The target was a bacterial periplasmic heavy metal sensor, or possibly one domain of it.

Target sequence: MEDGAGSFGVRRPLRFMAHRLELREEQVAELAAILDEMKTERAQAAVDHRRSVGVFADALAGEAFDEKAALEAAASRVKSAERLRDAVVRTLKRTHALLDADQRKQLAYLLRSGQLTI

Starting antibody Fv, numbered sequentially along each chain: VH: QVQLQQSGPGLVKPSQTLSLTCGISGDSVSSTSASWNWLRQSPSRGLEWLGRTFYFDSWGNDYAVSMKSRITINPDTSRNQFSLQLNSVTPEDTAVYYCARLGAVRKRGGAFFFDVWGRGTLVTVSS VL: QSVLTQPPSASGTPGQRVTISCSGSSSNIGVNRVNWYQQVPGKPPKLLIYYNNERPSGVSDRFSGSKSGTSASLAISGLQSEDEADYYCEAMDLNIVAYVFGGGTKLTVL

Predicted structure:
Amino acid sequence: MEDGAGSFGVRRPLRFMAHRLELREEQVAELAAILDEMKTERAQAAVDHRRSVGVFADALAGEAFDEKAALEAAASRVKSAERLRDAVVRTLKRTHALLDADQRKQLAYLLRSGQLTI
Amino acid sequence: QVQLQQSGPGLVKPSQTLSLTCGISGDSVSSTSASWNWLRQSPSRGLEWLGRTFYFDSWGNDYAVSMKSRITINPDTSRNQFSLQLNSVTPEDTAVYYCARLGAVRKRGGAFFFDVWGRGTLVTVSS
Amino acid sequence: QSVLTQPPSASGTPGQRVTISCSGSSSNIGVNRVNWYQQVPGKPPKLLIYYNNERPSGVSDRFSGSKSGTSASLAISGLQSEDEADYYCEAMDLNIVAYVFGGGTKLTVL
């Protein structure tokens, strides 16, 4: 399915947003930095997820279920999700500060219509 | 001063491909601060934007949804021009075709408009 | 067939004020800037107003623009015979991913 600006690299959502919101060059440069930081946070969350899968596997493999290890891995998943939530909100806040009032309305429209996803 | 010079045939037969070229002087087709557009105008449909090509980190295109299956717009950096190809034309495609630059003035927030237009090329689609 | 709706004609006498309306929707005028173009017969359109109410260099201050909700308006004060032309509004539409134009208004100076 070819949606507008899915989870691809920084350049695809950047070019889509620059075009639809009619961004100036200095806005494009700053938005690129904002999106790079969000990409880094998503990559870390993926690493955290893979690590937790290993702990769950170990908890299942023994003669007795290792409930303590499973609870700790599950708690780590919650913490990782909270960190990703904070990164998303921070990204939205910085983007809001970067855009003018008309560009903010345009971005909100694109999100509501599903042409751009977070 | 930026100027646009259009060229291409004024008569095209149904089912053939309409092909136009727009030369640019005073600016570059590779400019990151502009996009290069084709529009058309007819009595029945008025002004219609067809699509554009632009350079923004890489070459890209936007096409009107109604035209997307038939239209191609390509830059030619060596000749500093851009082209329109519209496939499978019908008499409904008869119009005056314009190339235009979409540019902006420096302002907080983007303020883009069609600031330079070619003279127009009447293209008639008929047998 | 135009996405933006304009009256097909308008008229006034020299020295008077004329307004031309442009009606759109939440996907175009409601969220985007409106530009206005003047077209003299036989010539391509020429930018008249950009960003709702801004005039480019060389355009008389007799021309002014405004926008409210999903509608826009062009006003011409001190009407002169050379103002006789077609006038078009334009905005981007975020749903159809296109620049959309009004059907045009033919202004006659009586």

All structures and binding effects described here were predicted by computation, and none was measured.

## Candidate 1: Arg52 and Ser27

Heavy-chain Arg52Asn was paired with light-chain Ser27Asn. Arg52, in CDR-H2, had rested against target His19, while Ser27, in CDR-L1, grazed target Tyr109. The pair was predicted to be damaging relative to the starting design, which remained the running best. No reliable binding arrangement emerged. The shorter asparagine may have failed to reach His19, but either replacement could have been responsible.

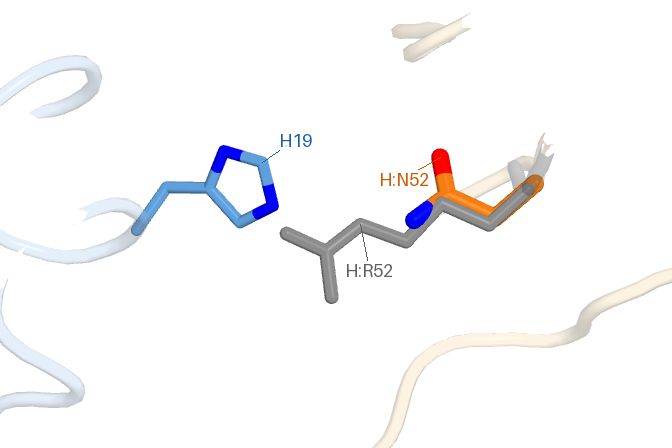
Heavy-chain Arg52Asn is overlaid on the earlier pose near target His19, with the old side chain gray, the new one orange and the target blue. Here and below, any dashes link polar atoms that lie close in one sampled model; some don't hold up in repeat predictions, and the text doesn't count them.

## Candidate 2: Val97

Light-chain Val97Leu lengthened a CDR-L3 side chain that lay against target Arg20. It was predicted to be tolerated, with no clear gain, and was not kept. Leucine maintained the Arg20 contact, while light-chain Tyr99 lost its hydrogen bond to target Glu22. The extra carbon apparently fitted without finding useful new surface.

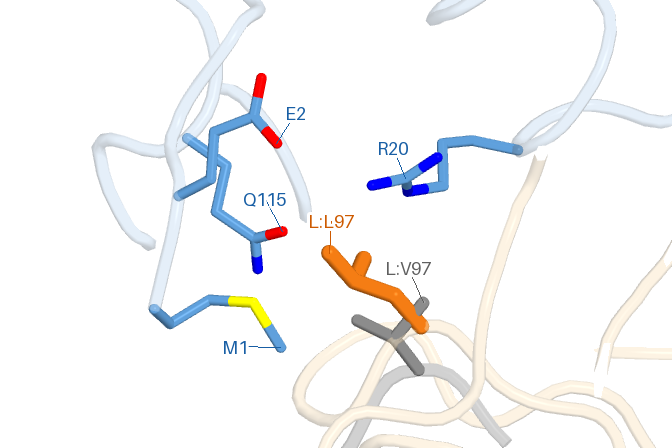
Light-chain Val97Leu is shown with target Met1, Glu2, Arg20 and Gln115.

## Candidate 3: Arg52 and Asp57

Heavy-chain Arg52Gly and Asp57Ser both altered CDR-H2, where Arg52 touched target His19 and Asp57 formed a salt bridge with target Arg11. The prediction was damaging, and the running best stood. The complex could not be modelled with confidence. Glycine removes a side chain and loosens the backbone, and serine carries no charge, so either could have weakened the loop's hold.

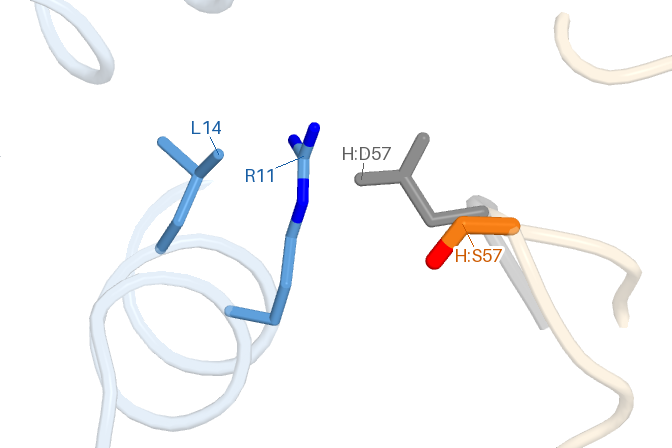
Heavy-chain Asp57Ser is overlaid on the earlier pose near target Arg11 and Leu14.

## Candidate 4: Phe112, Val31 and Arg33

Heavy-chain Phe112Ile came with light-chain Val31Lys and Arg33Ile. Phe112, in CDR-H3, had leaned on target Glu22. In CDR-L1, Val31 touched target Tyr109 and hydrogen-bonded through its backbone to target Gln106, while Arg33 brushed Glu22. Together they were predicted to be damaging and were dropped. With the binding geometry uncertain, the cause was too, although losing both a ring and a positive charge beside Glu22 was a plausible cost.

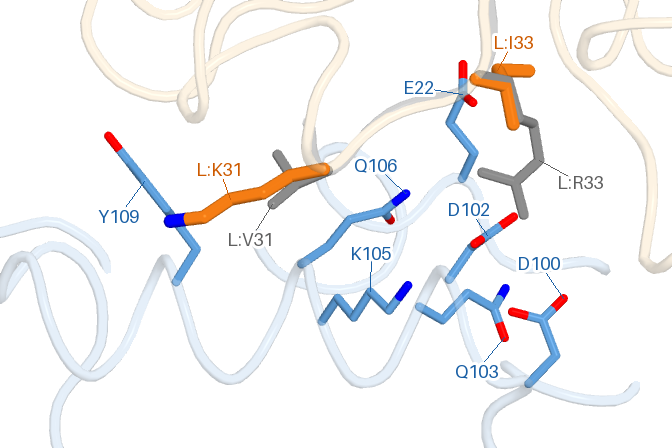
Light-chain Val31Lys and Arg33Ile are shown with target residues including Glu22, Gln106 and Tyr109.

## Candidate 5: Asp57

Heavy-chain Asp57Glu extended the acidic side chain that paired with target Arg11. The replacement was predicted to be tolerated, leaving the running best unchanged. Glutamate gave up the salt bridge and only skimmed target Leu14. This suggested that the bridge contributed little, as is common for charge pairs exposed to water.

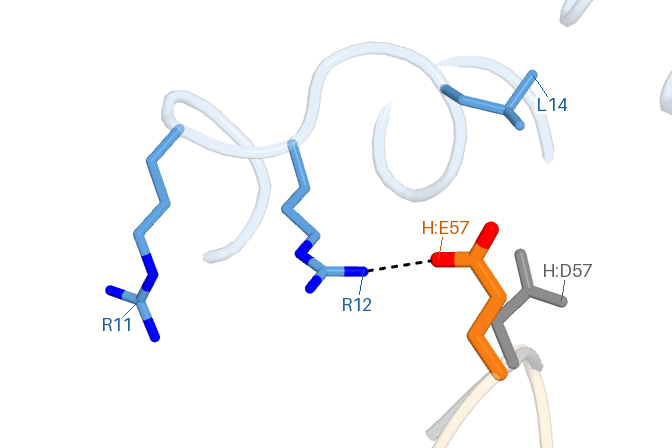
Heavy-chain Asp57Glu is shown with target Arg11, Arg12 and Leu14.

## Candidate 6: Lys107, Leu94 and Val97

Heavy-chain Lys107Asn was combined with light-chain Leu94Gly and Val97Ala. Lys107, in CDR-H3, had only grazed target Arg24. Leu94, in CDR-L3, nestled against target Gln106, Tyr109 and Leu110, with a backbone hydrogen bond to target Gln115, and Val97 touched target Arg20. This set was predicted to be damaging and was discarded. It gave no dependable pose. Stripping hydrophobic bulk from CDR-L3 was a likely reason, though no replacement was isolated.

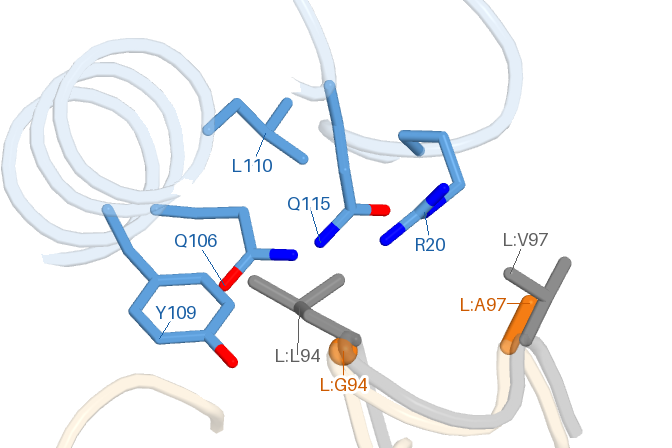
Light-chain Leu94Gly and Val97Ala are shown with target Arg20, Gln106, Tyr109, Leu110 and Gln115.

## Candidate 7: Arg52, Phe112 and Asn32

Heavy-chain Arg52Thr and Phe112Asp accompanied light-chain Asn32Trp. Arg52 had contacted target His19, Phe112 lay against target Glu22, and Asn32, in CDR-L1, touched and hydrogen-bonded to target Gln106. A damaging effect was predicted, so none was kept. The antibody could not be placed reliably. Aspartate might have repelled Glu22, tryptophan might have crowded a polar site, or threonine might have fallen short of His19.

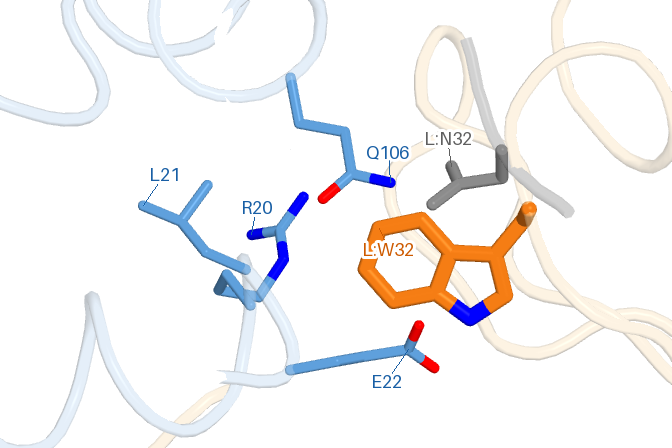
Light-chain Asn32Trp is shown with target Arg20, Leu21, Glu22 and Gln106.

## Candidate 8: Arg33

Light-chain Arg33Gln neutralized a side chain that made only glancing contact with target Glu22. It was predicted to be damaging and was set aside. No trustworthy pose resulted, but target Glu22, Asp100 and Asp102 made the neighborhood acidic. Arginine may therefore have supplied attraction that did not need close contact, consistent with the result for the candidate containing Arg33Ile.

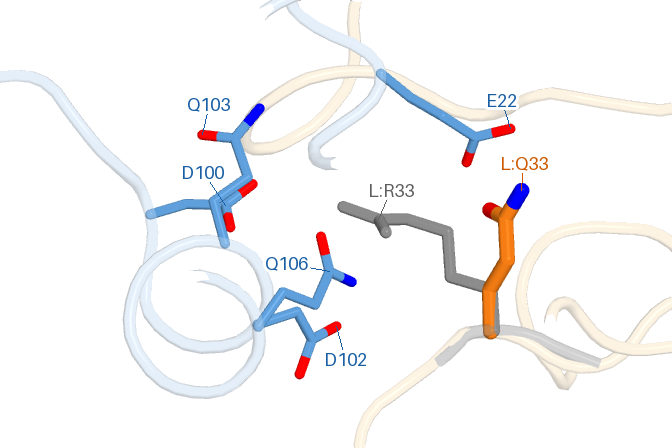
Light-chain Arg33Gln is overlaid on the earlier pose near target Glu22, Asp100, Asp102, Gln103 and Gln106.

## Candidate 9: Ser27

Light-chain Ser27Met put a long, nonpolar side chain where serine had brushed target Tyr109. The prediction was damaging, and the starting design remained the running best. The new arrangement was too uncertain for contacts to explain this. Since the candidate containing Ser27Asn had fared similarly, the loop may have needed a small residue here.

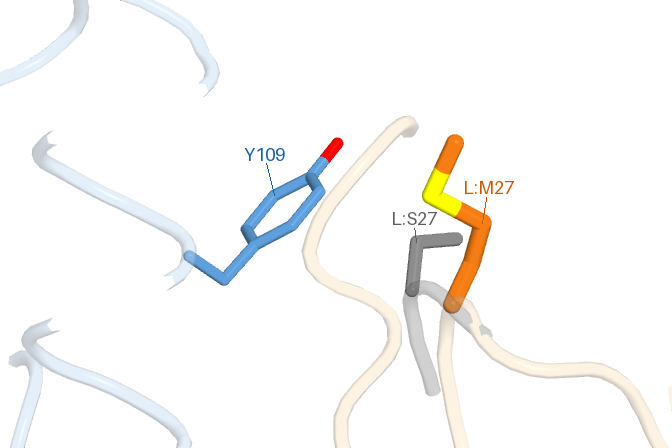
Light-chain Ser27Met is shown with target Tyr109.

## Candidate 10: Met92

Light-chain Met92Gln introduced an amide in CDR-L3, where methionine lightly touched target His19 and Arg20. Predicted to be advantageous, it became the running best. Glutamine kept those light contacts and also grazed target Glu22. Hydrogen bonds disappeared elsewhere, from heavy-chain Thr32 to target Glu25, heavy-chain Ser58 to target Arg15, and light-chain Tyr99 to Glu22. The contacts thus did not explain the gain, although an amide may have suited these polar surroundings better.

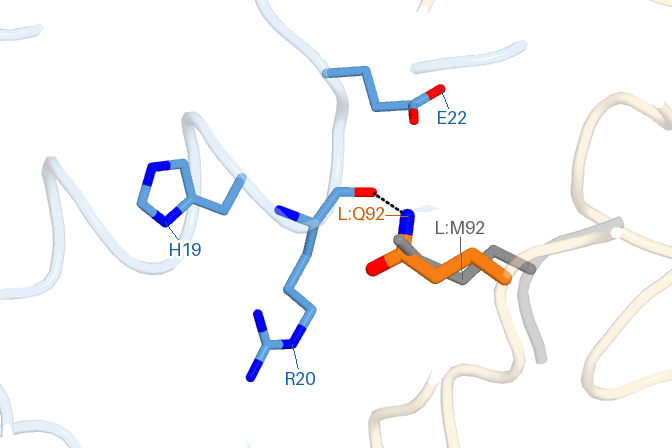
Light-chain Met92Gln is shown with target His19, Arg20 and Glu22.

## Candidate 11: Phe54

Heavy-chain Phe54Leu removed a CDR-H2 ring that sat against target Arg15 and His19. It was predicted to be damaging and was not carried forward. Leucine made no stable target contact, and new hydrogen bonds from light-chain Gln92 to the His19 backbone and light-chain Asn95 to target Gln115 did not compensate. A broad, flat ring probably met arginine and histidine in a way that a branched side chain could not.

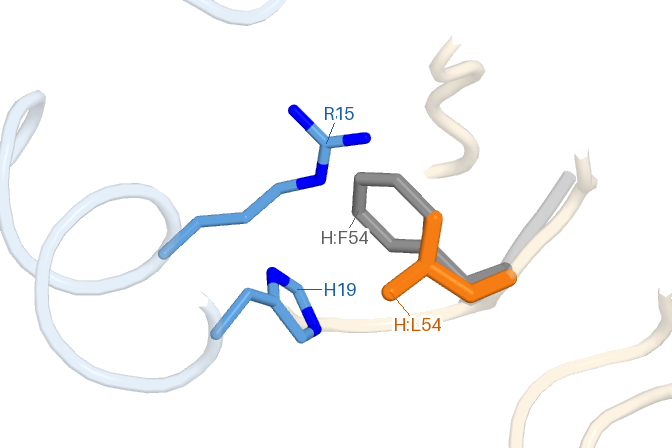
Heavy-chain Phe54Leu is shown with target Arg15 and His19.

## Candidate 12: Ser33 and Ala34

Heavy-chain Ser33Ile and Ala34Val enlarged neighboring CDR-H1 residues. Ser33 had skimmed target Glu25, and Ala34 had no lasting target contact. The pair was predicted to be advantageous, and both entered the running best. Ile33 settled against Glu25, Val34 still made no steady contact, and heavy-chain Ser58 regained its hydrogen bond to target Arg15. Isoleucine may have covered the nonpolar stem of the glutamate, but valine could also have helped by shaping the loop.

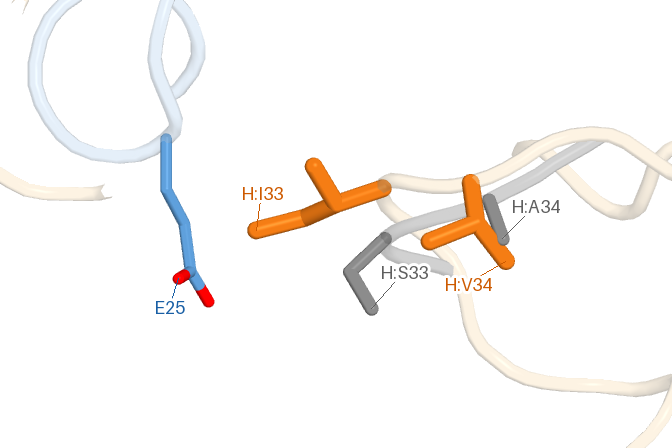
Heavy-chain Ser33Ile and Ala34Val are shown with target Glu25.

## Candidate 13: Phe112

Heavy-chain Phe112Tyr added a hydroxyl to the ring beside target Glu22. It was predicted to be tolerated, and the running best did not change. Tyrosine preserved that contact and hydrogen-bonded to the backbone of target Leu23. The new bond may only have repaid the cost of taking its partners away from water.

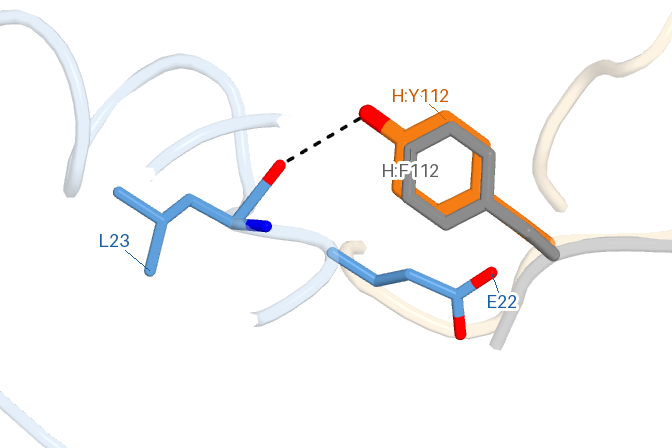
Heavy-chain Phe112Tyr is shown with target Glu22 and Leu23.

## Candidate 14: Val97

Light-chain Val97Leu was tried again, now alongside light-chain Gln92 and heavy-chain Ile33 and Val34. Valine still lay against target Arg20. This time the replacement was predicted to be advantageous and joined the running best.

Leucine reached target Phe16 as well as Arg20, and its backbone hydrogen-bonded to Arg20. Heavy-chain framework residue Asp62 gained a salt bridge with Arg20, although heavy-chain Arg52 also came close to that like charge. Light-chain Val31 regained contact with target Tyr109. The intervening replacements had perhaps shifted the interface enough for the longer side chain to find hydrophobic surface it had missed before.

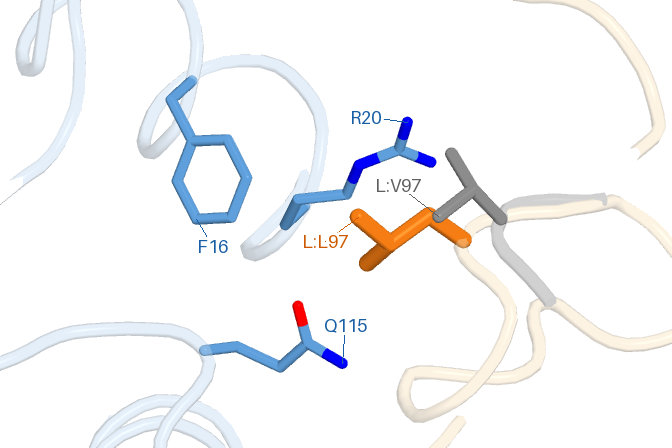
Light-chain Val97Leu is shown with target Phe16, Arg20 and Gln115.

## Candidate 15: Phe56, Phe112 and Asn32

Heavy-chain Phe56Leu and Phe112Tyr were combined with light-chain Asn32Lys. Phe56, in CDR-H2, had covered target Leu14, Arg15, Ala18 and Val28. Phe112 rested on target Glu22, and Asn32 hydrogen-bonded to target Gln106. The combination was predicted to be advantageous and became the running best.

Lys32 bonded to and lay against Gln106, formed a salt bridge with Glu22, and hydrogen-bonded to the target's Arg20 backbone. Tyr112 again reached the target's Leu23 backbone, while Leu56 retained only Arg15. Elsewhere, heavy-chain Arg52 regained contact with target His19, and the heavy-chain Trp59 backbone bonded to Arg15. Light-chain Gln92 switched its backbone partner from Arg20 to His19, and light-chain Val31 lost contact with target Lys105. Lysine's reach and charge offered a plausible explanation, especially as Phe112Tyr alone had been neutral earlier, but its contribution was not isolated.

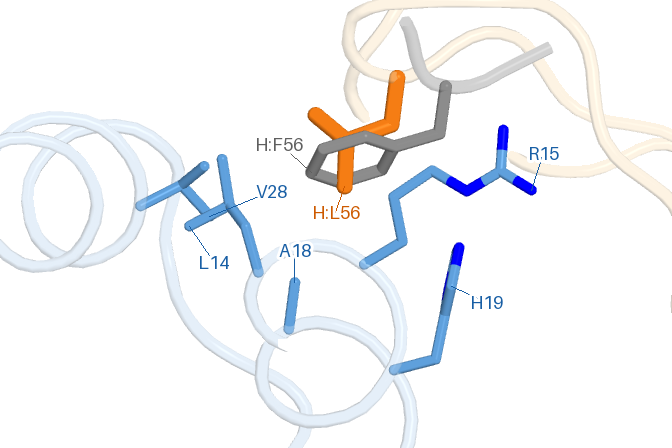
Heavy-chain Phe56Leu is shown with target Leu14, Arg15, Ala18, His19 and Val28.

## Candidate 16: Lys32

Light-chain Lys32Trp placed a large aromatic group where lysine had linked target Glu22, Gln106 and the Arg20 backbone. It was predicted to be severely damaging and was rejected.

Tryptophan spread across target Leu21, Glu22, Asp102, Gln103 and Gln106 but made none of lysine's polar bonds. Light-chain Val31 left Gln106 and touched target Lys105, and light-chain Gln92 lost its bond to the target's His19 backbone. New salt bridges from light-chain Arg33 to target Asp100 and Asp102 did not offset the losses. The ring probably covered polar groups without satisfying them, in keeping with the result for the candidate containing Asn32Trp.

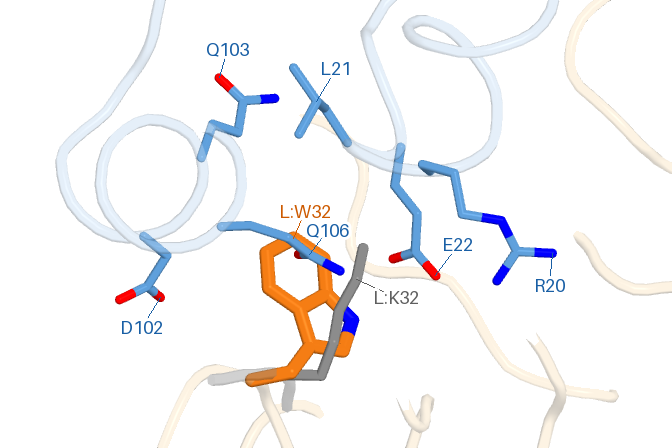
Light-chain Lys32Trp is shown with target Arg20, Leu21, Glu22, Asp102, Gln103 and Gln106.

## What the predictions favored

Candidate 15 was the best overall, with a confidently modelled interface and a large predicted advantage over the start. It carried heavy-chain Ser33Ile, Ala34Val, Phe56Leu and Phe112Tyr, and light-chain Asn32Lys, Met92Gln and Val97Leu.

Final sequence: VH: QVQLQQSGPGLVKPSQTLSLTCGISGDSVSSTIVSWNWLRQSPSRGLEWLGRTFYLDSWGNDYAVSMKSRITINPDTSRNQFSLQLNSVTPEDTAVYYCARLGAVRKRGGAYFFDVWGRGTLVTVSS VL: QSVLTQPPSASGTPGQRVTISCSGSSSNIGVKRVNWYQQVPGKPPKLLIYYNNERPSGVSDRFSGSKSGTSASLAISGLQSEDEADYYCEAQDLNILAYVFGGGTKLTVL

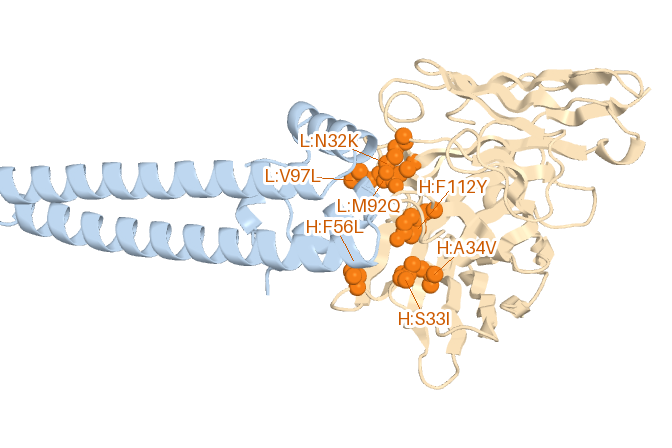
The whole final complex is shown with the target pale blue, the binder pale orange and side chains that differ from the start as orange spheres.

Around target Glu22 and Gln106, the predictions favored positive charge and hydrogen-bond donors. Light-chain Lys32 and Arg33 both paired with Glu22 in the final design, while heavy-chain Gly110 held its backbone. Heavy-chain position 112 accepted either phenylalanine or tyrosine.

Along the target's Arg15 to Arg20 helix, they favored an aromatic ring at heavy-chain 54, glutamine at light-chain 92 and, in the later setting, leucine at light-chain 97, with heavy-chain Asp62 balancing Arg20. Heavy-chain Ile33 beside target Glu25 was favored together with Val34. Light-chain Leu94 against target Gln106, Tyr109 and Leu110, and heavy-chain Arg52 against target His19, also appeared worth keeping, although they were only replaced in combinations. The salt bridge to target Arg11 seemed dispensable.

The predictions argued against enlarging light-chain Ser27, neutralizing light-chain Arg33, removing the ring of heavy-chain Phe54 and, most strongly, putting tryptophan in place of light-chain Lys32.